Swapping side chains on a minibinder for GINS complex subunit 2

The target, GINS complex subunit 2 from Fistulifera solaris: MNTAQPSLLLPAAGQDGSSFRASFSAEETHVEVIPDFTASPSFMAGVPVQVPLWKAELLQTRSLGRIVFPDWLSIDKLRPILQQEKTQPLLTTSLPFYYYELTRKLTNRPRHDDTNPDVLRLLVEDIFQVRVEKLRQQFPAYLALMEDQDIPKVDVPGIASAELVLLGPFLLQALGDRALLLQQTKTNKNDAAEERGEDTVTGEPIRPKVPLRRFRR

The starting design, a helical minibinder of 94 residues: SAEELKELIDSFIEEIAKDNPEIAESLFEQLDEAKNERKYAEVAVAAFFPAYILQIKRAKKLLENKNISEESREQIKKILERLEEYKEQAKELL

The predicted pose of the binder on its target:
């Protein structure tokens, strides 16, 4: 009924996480499909096979097979997971990384069995909202601590793709802020070079940037 | 793509390394040990907030230095205002 706002840490008006979604895609996640055809050696009619989601959707759209729901996408599994999520202060890892996207894609297609896709979507949405509320409580506290001290470690174990997408507008704002600050640093370096008044380079500078990264071992 | 995400995470950790090499080294180790998308996402979040806060602290130092343009000064002030708004929202949750 009421849609929870994204994170209190995220910029709100006029933005969403759609551009950030390009970095994370559920389409390579493997799902089980039962093909209607045989194409040796990979496909045998009636025999379940694991394929990437993009291929499973293609096969189903062309009526060449049907997708089998993963075991976790059932009422019997989702109800206990919802309760675990409600009682535990940290995010659980009971669901796969793309659990939200998979649910939406798999339950949004016609089915001929007795599955109740509306109940499944409702349960997963409830799980998502509980997880989002945990993040909303946690992130402002981190910002308040960082303002007063040296940088503490930030640790958010168990985060999944759906919660990370809510951070998308905030991440984009941070990239813009970083670009602005880097531009200021670059201007200061150019001013210092002009103040020296030394011999100018006779062509375009061809200098690769060298990152300041420590060696491993 | 995973390569683009790793490059973004690398840039955040490099920013942290300028101020706190010990935290940066720990994050680089976690990134190198990451074997799946969930671990990459966890490292991304762990690196993002410290790097963002360091940018805010440097923005505050830039405002004190008085060597920046009026336009940049206004943008930096807006960034600081957003941070204070987030802090006030966090207080209402308690």
């Amino acid at each position: 009924m009421n849609t929870a706002q994204p994170s209190l840490l995220l910029p709100a008006a006029g933005q969403d996480g759609s551009s950030f979604r390009a970095s994370f895609s559920a389409e390579e996640t493997h799902v089980e499909v039962i093909p209607d055809f045989t194409a040796s050696p990979s496909f045998m009619a009636g025999v379940p096979v694991q394929v990437p989601l993009w291929k499973a959707e293609l096969l189903q759209t062309r009526s060449l097979g049907r997708i089998v729901f993963p075991d976790w996408l059932s009422i019997d599994k989702l109800r206990p997971i919802l309760q675990q999520e409600k009682t535990q202060p940290l995010l659980t890892t009971s669901l796969p990384f793309y659990y939200y996207e998979l649910t939406r894609k798999l339950t949004n297609r016609p089915r001929h069995d007795d599955t109740n896709p509306d109940v499944l979507r409702l349960l997963v949405e409830d799980i998502f909202q509980v997880r989002v509320e945990k993040l909303r409580q946690q992130f402002p506290a981190y910002l308040a601590l960082m303002e007063d001290q040296d940088i503490p470690k930030v640790d958010v174990p168990g985060i999944a793709s759906a919660e990370l997408v809510l951070l998308g507008p905030f991440l984009l704002q941070a990239l813009g802020d970083r670009a602005l600050l880097l531009q200021q640093t670059k201007t200061n370096k150019n001013d210092a070079a002009e103040e020296r008044g030394e011999d100018t380079v006779t062509g375009e500078p061809i200098r690769p940037k060298v990152p300041l990264r420590r060696f491993r071992r | 793509s995973a390569e683009e995400l790793k490059e973004l995470i690398d840039s955040f950790i490099e920013e942290i390394a300028k101020d706190n090499p010990e935290i940066a080294e720990s994050l680089f180790e976690q990134l190198d040990e990451a074997k799946n998308e969930r671990k990459y996402a966890e490292v991304a979040v762990a690196a993002f907030f410290p790097a963002y806060i360091l940018q805010i602290k440097r923005a505050k130092k830039l405002l004190e230095n008085k060597n920046i343009s009026e336009e940049s000064r206004e943008q930096i002030k807006k960034i600081l205002e957003r941070l204070e708004e987030y802090k006030e929202q966090a207080k209402e949750l308690l």

The site is largely helical. It includes a hydrophobic stretch of the target from Phe139 to Leu175, an aromatic patch made of Phe20, Phe24, Phe97 and Tyr98, and polar residues such as Asp177 and Arg178.

Every structure here, and every gain or loss, is a computational estimate rather than a measurement. Each design makes its swaps on the binder and is compared with the baseline, the best design so far.

1. Problem: What does L8M/S11Q do in helix 1? Solution: The pair is predicted to be helpful and becomes the baseline. Met8 keeps leucine's contact with the target's Leu175 and also reaches Phe20. Ser11 only grazed the target's Arg178, whereas Gln11 hydrogen-bonds to it through backbone and packs against Leu175. Longer reach probably helps, though either swap could be responsible.

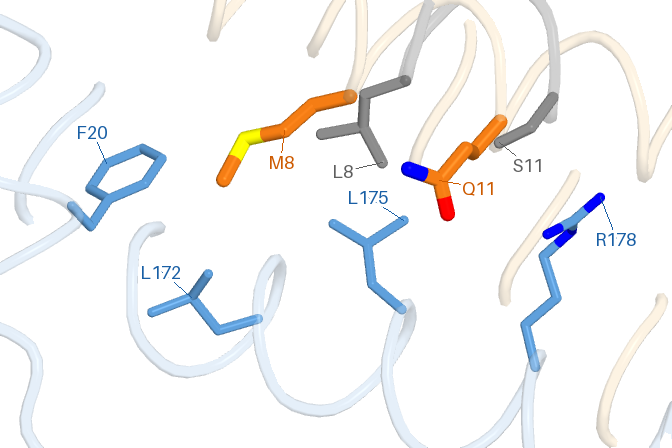
L8M/S11Q with target Phe20, Leu175 and Arg178; old side chains are gray, new ones orange and target residues blue. Dashes in these pictures mark polar contacts in a single prediction; a bond that most other predictions lack is treated as absent in the text.

2. Problem: How does L5K/R38F, in helices 1 and 3, fare? Solution: It scores far below the baseline, with no reliable binding pose. Leu5 lay against the target's Phe24, a poor partner for a charged replacement. Arg38 touched the target's Thr93 and Phe97 and hydrogen-bonded to nearby backbone, which phenylalanine's ring cannot do. Either change may be to blame.

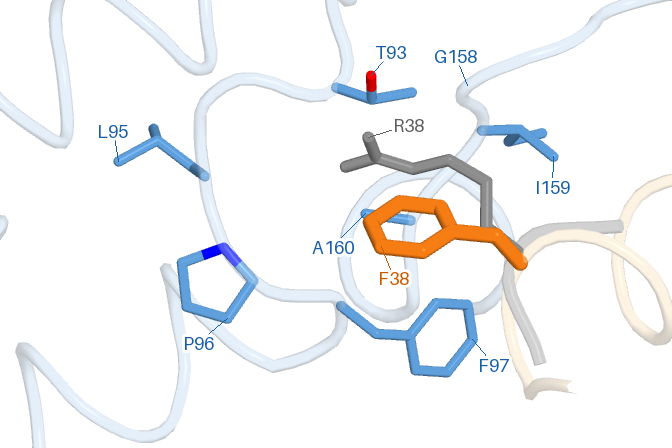
R38F with target Thr93, Leu95, Phe97 and Ile159.

3. Problem: What about F49A/I56Y in helix 3? Solution: This design is expected to hurt. Phe49 packed against the target's Phe139, Tyr142 and Val154, and alanine keeps only Tyr142. Tyr56 finds the target's Met146, where isoleucine had no steady partner, but the binder shifts. The new contact may not repay the lost hydrophobic bulk.

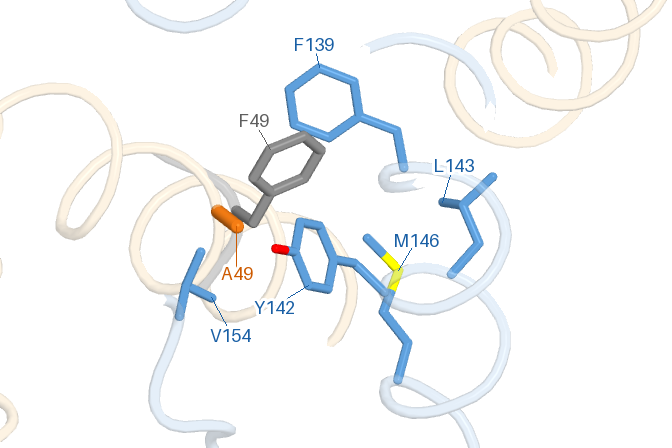
F49A with target Phe139, Tyr142 and Val154.

4. Problem: What happens with I23V/R38A, in helices 2 and 3? Solution: It scores above the baseline and replaces it. Val23 settles against the target's Ile151, which isoleucine hardly reached. Ala38 gives up arginine's hydrogen bonds but still touches the target's Phe97, and it removes a positive charge close to the target's Arg131. Easing that repulsion without adding bulk may help, though neither swap is tested alone.

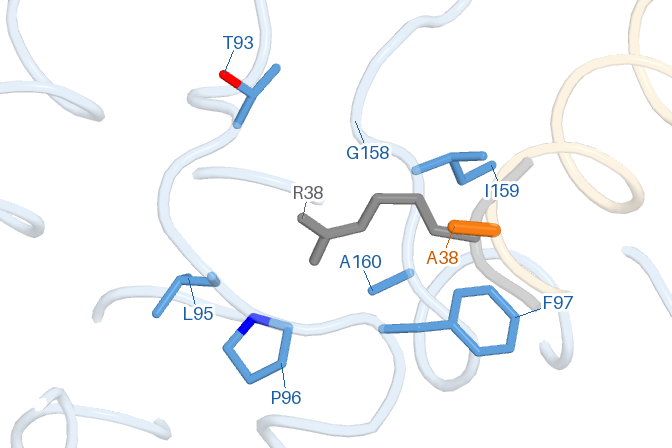
R38A with target Thr93, Leu95, Phe97 and Ile159.

5. Problem: How does E37A/R82L, in helices 3 and 4, compare? Solution: It is predicted to be very damaging, and the binder cannot be placed with confidence. Glu37 hydrogen-bonded to the target's Tyr98, and Arg82 formed a salt bridge with the target's Asp177. Nonpolar replacements can make neither bond, so either loss could matter.

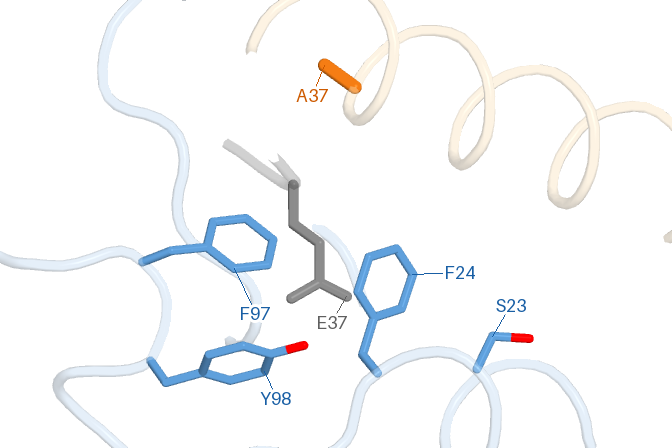
E37A laid onto the earlier pose, with target Phe97 and Tyr98.

6. Problem: And E42L/L93I, also in helices 3 and 4? Solution: The pair is expected to hurt badly, leaving no trustworthy pose. Glu42 hydrogen-bonded to the backbone of the target's Gly158, which a leucine side chain cannot do. Leu93 packed against the target's Leu9 and Phe170, and isoleucine's earlier branching may fit less well there.

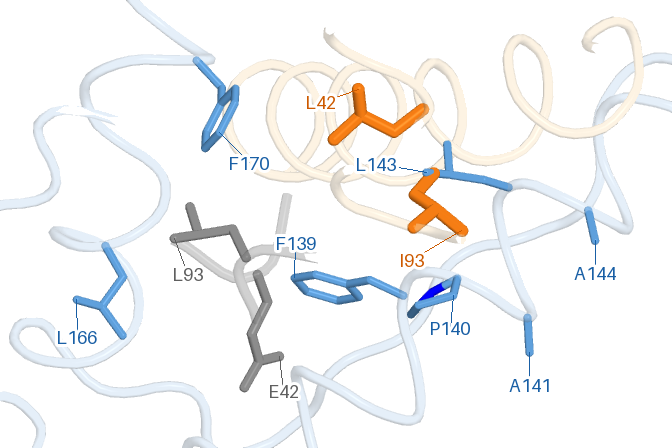
E42L/L93I laid onto the earlier pose, with target Phe139, Leu166 and Phe170.

7. Problem: What does E37F do by itself? Solution: It scores far below the baseline, and its placement is uncertain. Glu37 lay against the target's Phe97 and Tyr98, so a ring might seem a natural partner. Yet phenylalanine, like alanine, cannot hydrogen-bond to Tyr98, which suggests that this bond is important.

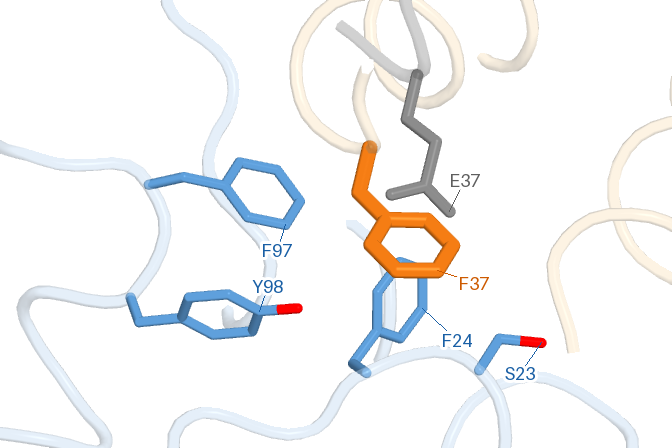
E37F with target Phe24, Phe97 and Tyr98.

8. Problem: What is the effect of L5Y in helix 1? Solution: This single swap is predicted to be very harmful, and no dependable pose emerges. Leu5 packed against the target's Phe24. Tyrosine is larger and has a polar tip, so this spot may need both leucine's shape and its nonpolar character.

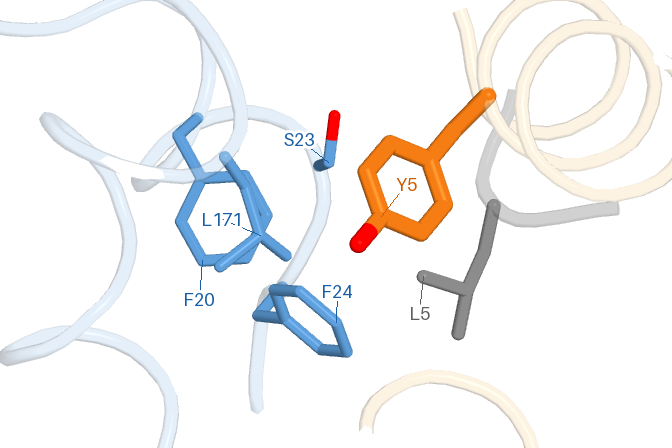
L5Y laid onto the earlier pose, with target Phe20 and Phe24.

9. Problem: Where does F28Y/F49L, in helices 2 and 3, land? Solution: It scores far below the baseline. Phe28 only brushed the target's Leu212, and Tyr28 has no steady partner. Leu49 keeps the target's Phe139, Tyr142 and Val154 but loses Leu143 and Met146. The binder moves, and helix 1 loses hydrogen bonds to the target's Ser23 and Arg178. Leucine may underfill the pocket.

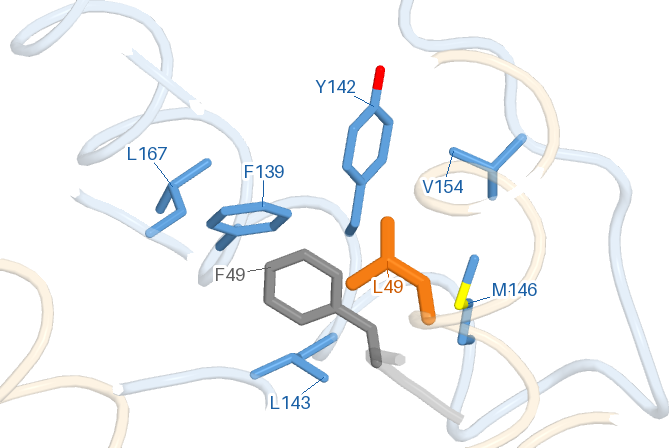
F49L with target Phe139, Tyr142, Leu143, Met146 and Val154.

10. Problem: How about F49M/E92S, in helices 3 and 4? Solution: The design is predicted to be severely damaging, with no convincing pose. Glu92 had no steady target contact, so suspicion falls on the loss of Phe49. Flexible methionine may be a poor substitute for a flat ring among the target's Phe139, Tyr142 and Met146.

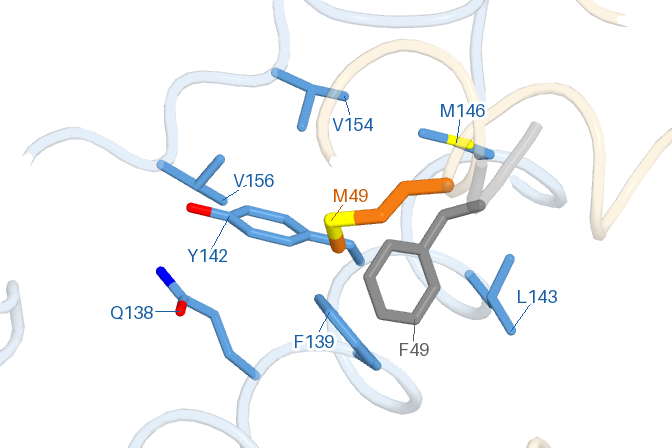
F49M with target Phe139, Tyr142, Met146 and Val154.

11. Problem: What comes of I79H/E92V in helix 4? Solution: It is expected to hurt greatly, and the model finds no firm placement. Ile79 packed against the target's Asp177, Leu180 and Leu181, and polar histidine probably suits those leucines less well. Glu92 lacks a steady partner, but changing it could still affect the binder's own helix.

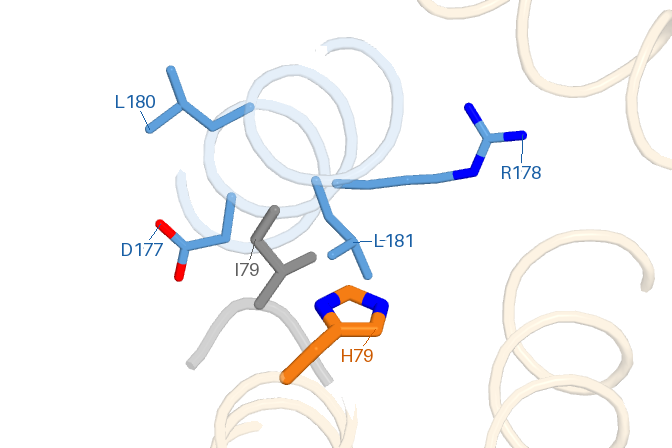
I79H with target Asp177, Leu180 and Leu181.

12. Problem: What does F49Y/I79Y, a tyrosine each in helices 3 and 4, bring? Solution: It scores far below the baseline, without a credible pose. Tyr49 would add a hydroxyl to the largely hydrophobic pocket around the target's Phe139. Tyr79, like histidine, would put a ring where compact isoleucine met the target's Leu180 and Leu181. Either could be the obstacle.

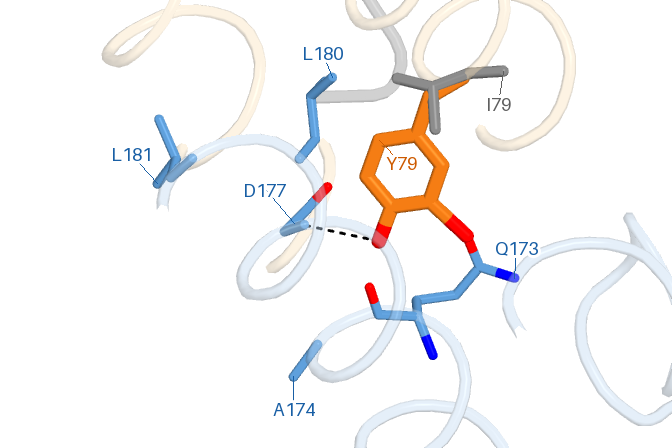
I79Y with target Asp177, Leu180 and Leu181.

13. Problem: How does A59L in helix 3 perform? Solution: The swap is predicted to be very harmful, leaving the binding pose unresolved. Ala59 already touched the target's Leu181. Leucine matches that chemistry, so the likely trouble is a lack of room.

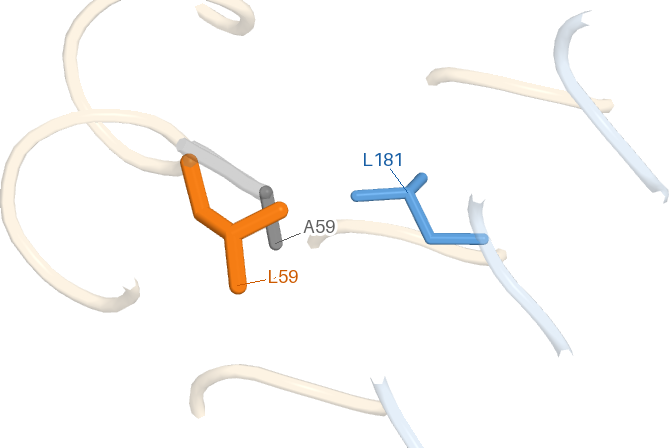
A59L with target Leu181.

14. Problem: What follows from P50Q/Q55L in helix 3? Solution: The pair is expected to hurt substantially. Pro50 packed against the target's Met146 and Ile151, while Gln50 meets Pro152 instead. Leu55 keeps glutamine's contact with the target's Arg178 and adds Ala174. The binder shifts, and helix 1 loses its contacts with the target's Phe20 and Ser23. Proline's compact, nonpolar ring may help seat the helix, but the swaps are not separated.

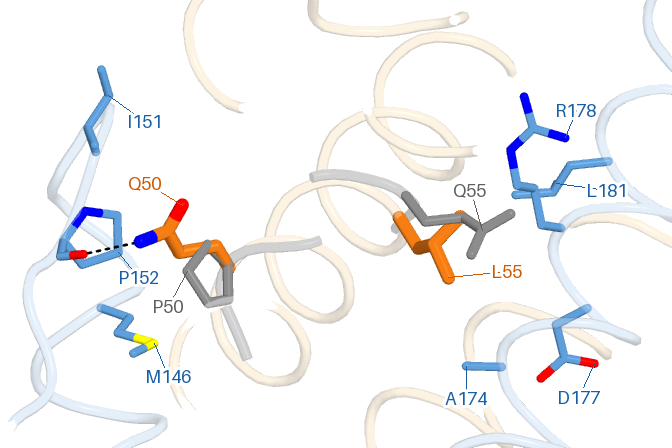
P50Q/Q55L with target Met146, Ile151, Pro152, Ala174 and Arg178.

15. Problem: What does E4M do in helix 1? Solution: It is predicted to be advantageous and becomes the baseline. Glu4 hydrogen-bonded to the target's Ser23, whereas Met4 packs against Phe20, Ser23 and Phe24. Covering those aromatic rings with a flexible, nonpolar side chain is apparently worth more than the hydrogen bond.

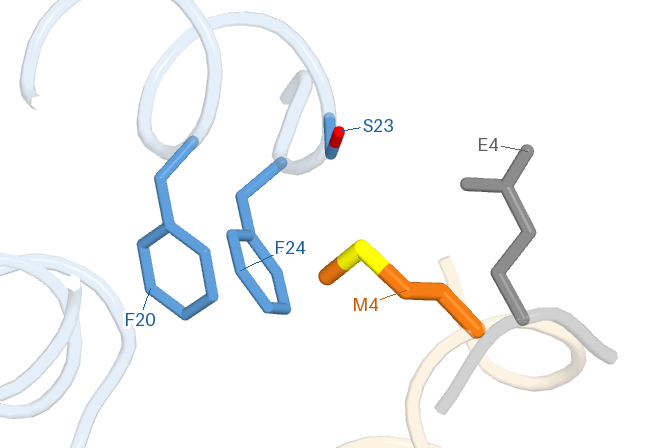
E4M with target Phe20, Ser23 and Phe24.

16. Problem: How does E42D/E64A in helix 3 turn out? Solution: It scores far below the baseline, with no reliable pose. Glu64 had no steady target contact, while Glu42 packed against the target's Pro157 and hydrogen-bonded to the Gly158 backbone. Aspartate keeps the charge but is one carbon shorter, so, like leucine, it may fail to make that bond.

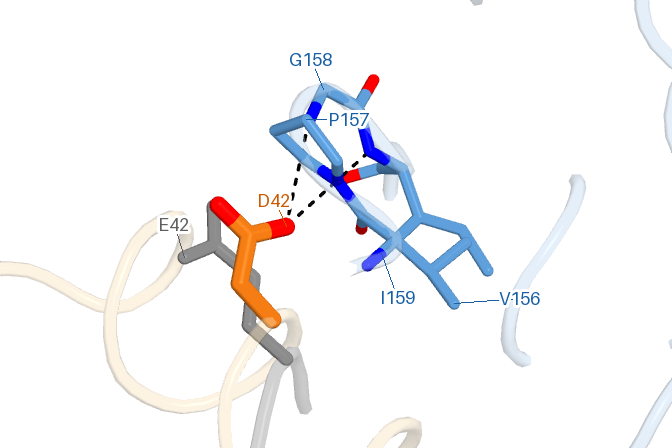
E42D with target Pro157 and Gly158.

17. Problem: What about L5A/F48Y, in helices 1 and 3? Solution: This design is predicted to be very damaging, and its position on the target is uncertain. Alanine probably falls short of the target's Phe24, which Leu5 touched. Phe48 packed against the target's Phe170, Leu171 and Ala174, a nonpolar surface with little to offer a hydroxyl. Either swap could explain the drop.

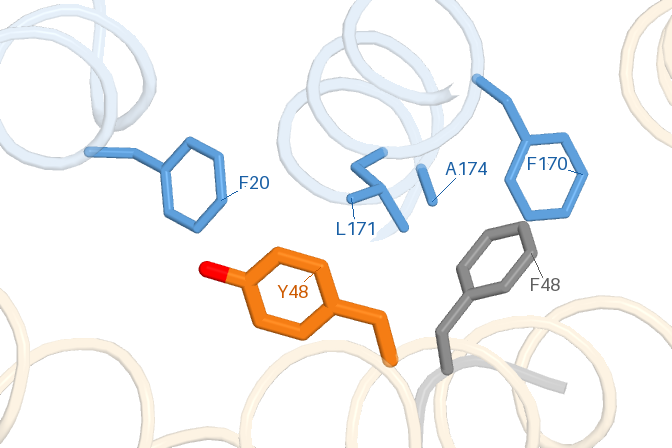
F48Y with target Phe170, Leu171 and Ala174.

The best overall is design 15, which carries E4M/L8M/S11Q/I23V/R38A. It scores far above the starting design, and its interface is predicted with confidence.

Its sequence: SAEMLKEMIDQFIEEIAKDNPEVAESLFEQLDEAKNEAKYAEVAVAAFFPAYILQIKRAKKLLENKNISEESREQIKKILERLEEYKEQAKELL

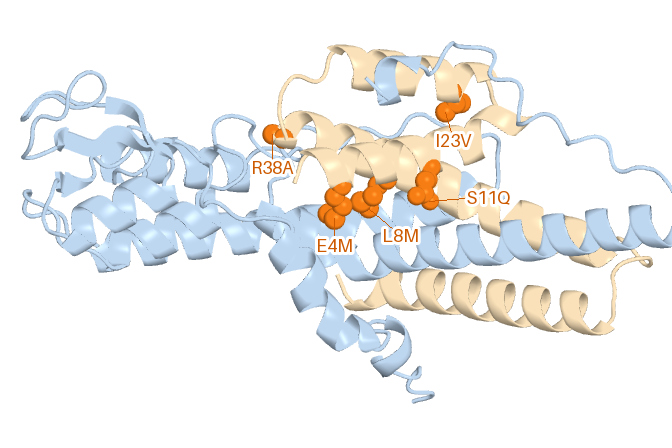
The final complex, with the target pale blue, the binder pale orange and side chains that differ from the start as orange spheres.

So what does this target want? In helix 1, the predictions favor nonpolar side chains against the target's Phe20 and Phe24: methionine at binder positions 4 and 8, and leucine at 5. They also favor Gln11 reaching the target's Arg178, and the smaller Val23 and Ala38, although only Met4 earns its gain alone.

The modelled hydrophobic core rests on the binder's Phe48, Phe49 and Pro50, with compact Ile79 and small Ala59 against the target's Leu181. Around it, the predictions favor keeping Glu37 for the target's Tyr98, full-length Glu42 for the Gly158 backbone, and Arg82 for Asp177.

The clearest things to avoid, each harmful alone in the predictions, are tyrosine at binder position 5, phenylalanine at 37 and leucine at 59. Replacing Phe49 or Glu42, or putting a ring at 79, also scores lower every time, though always alongside another swap.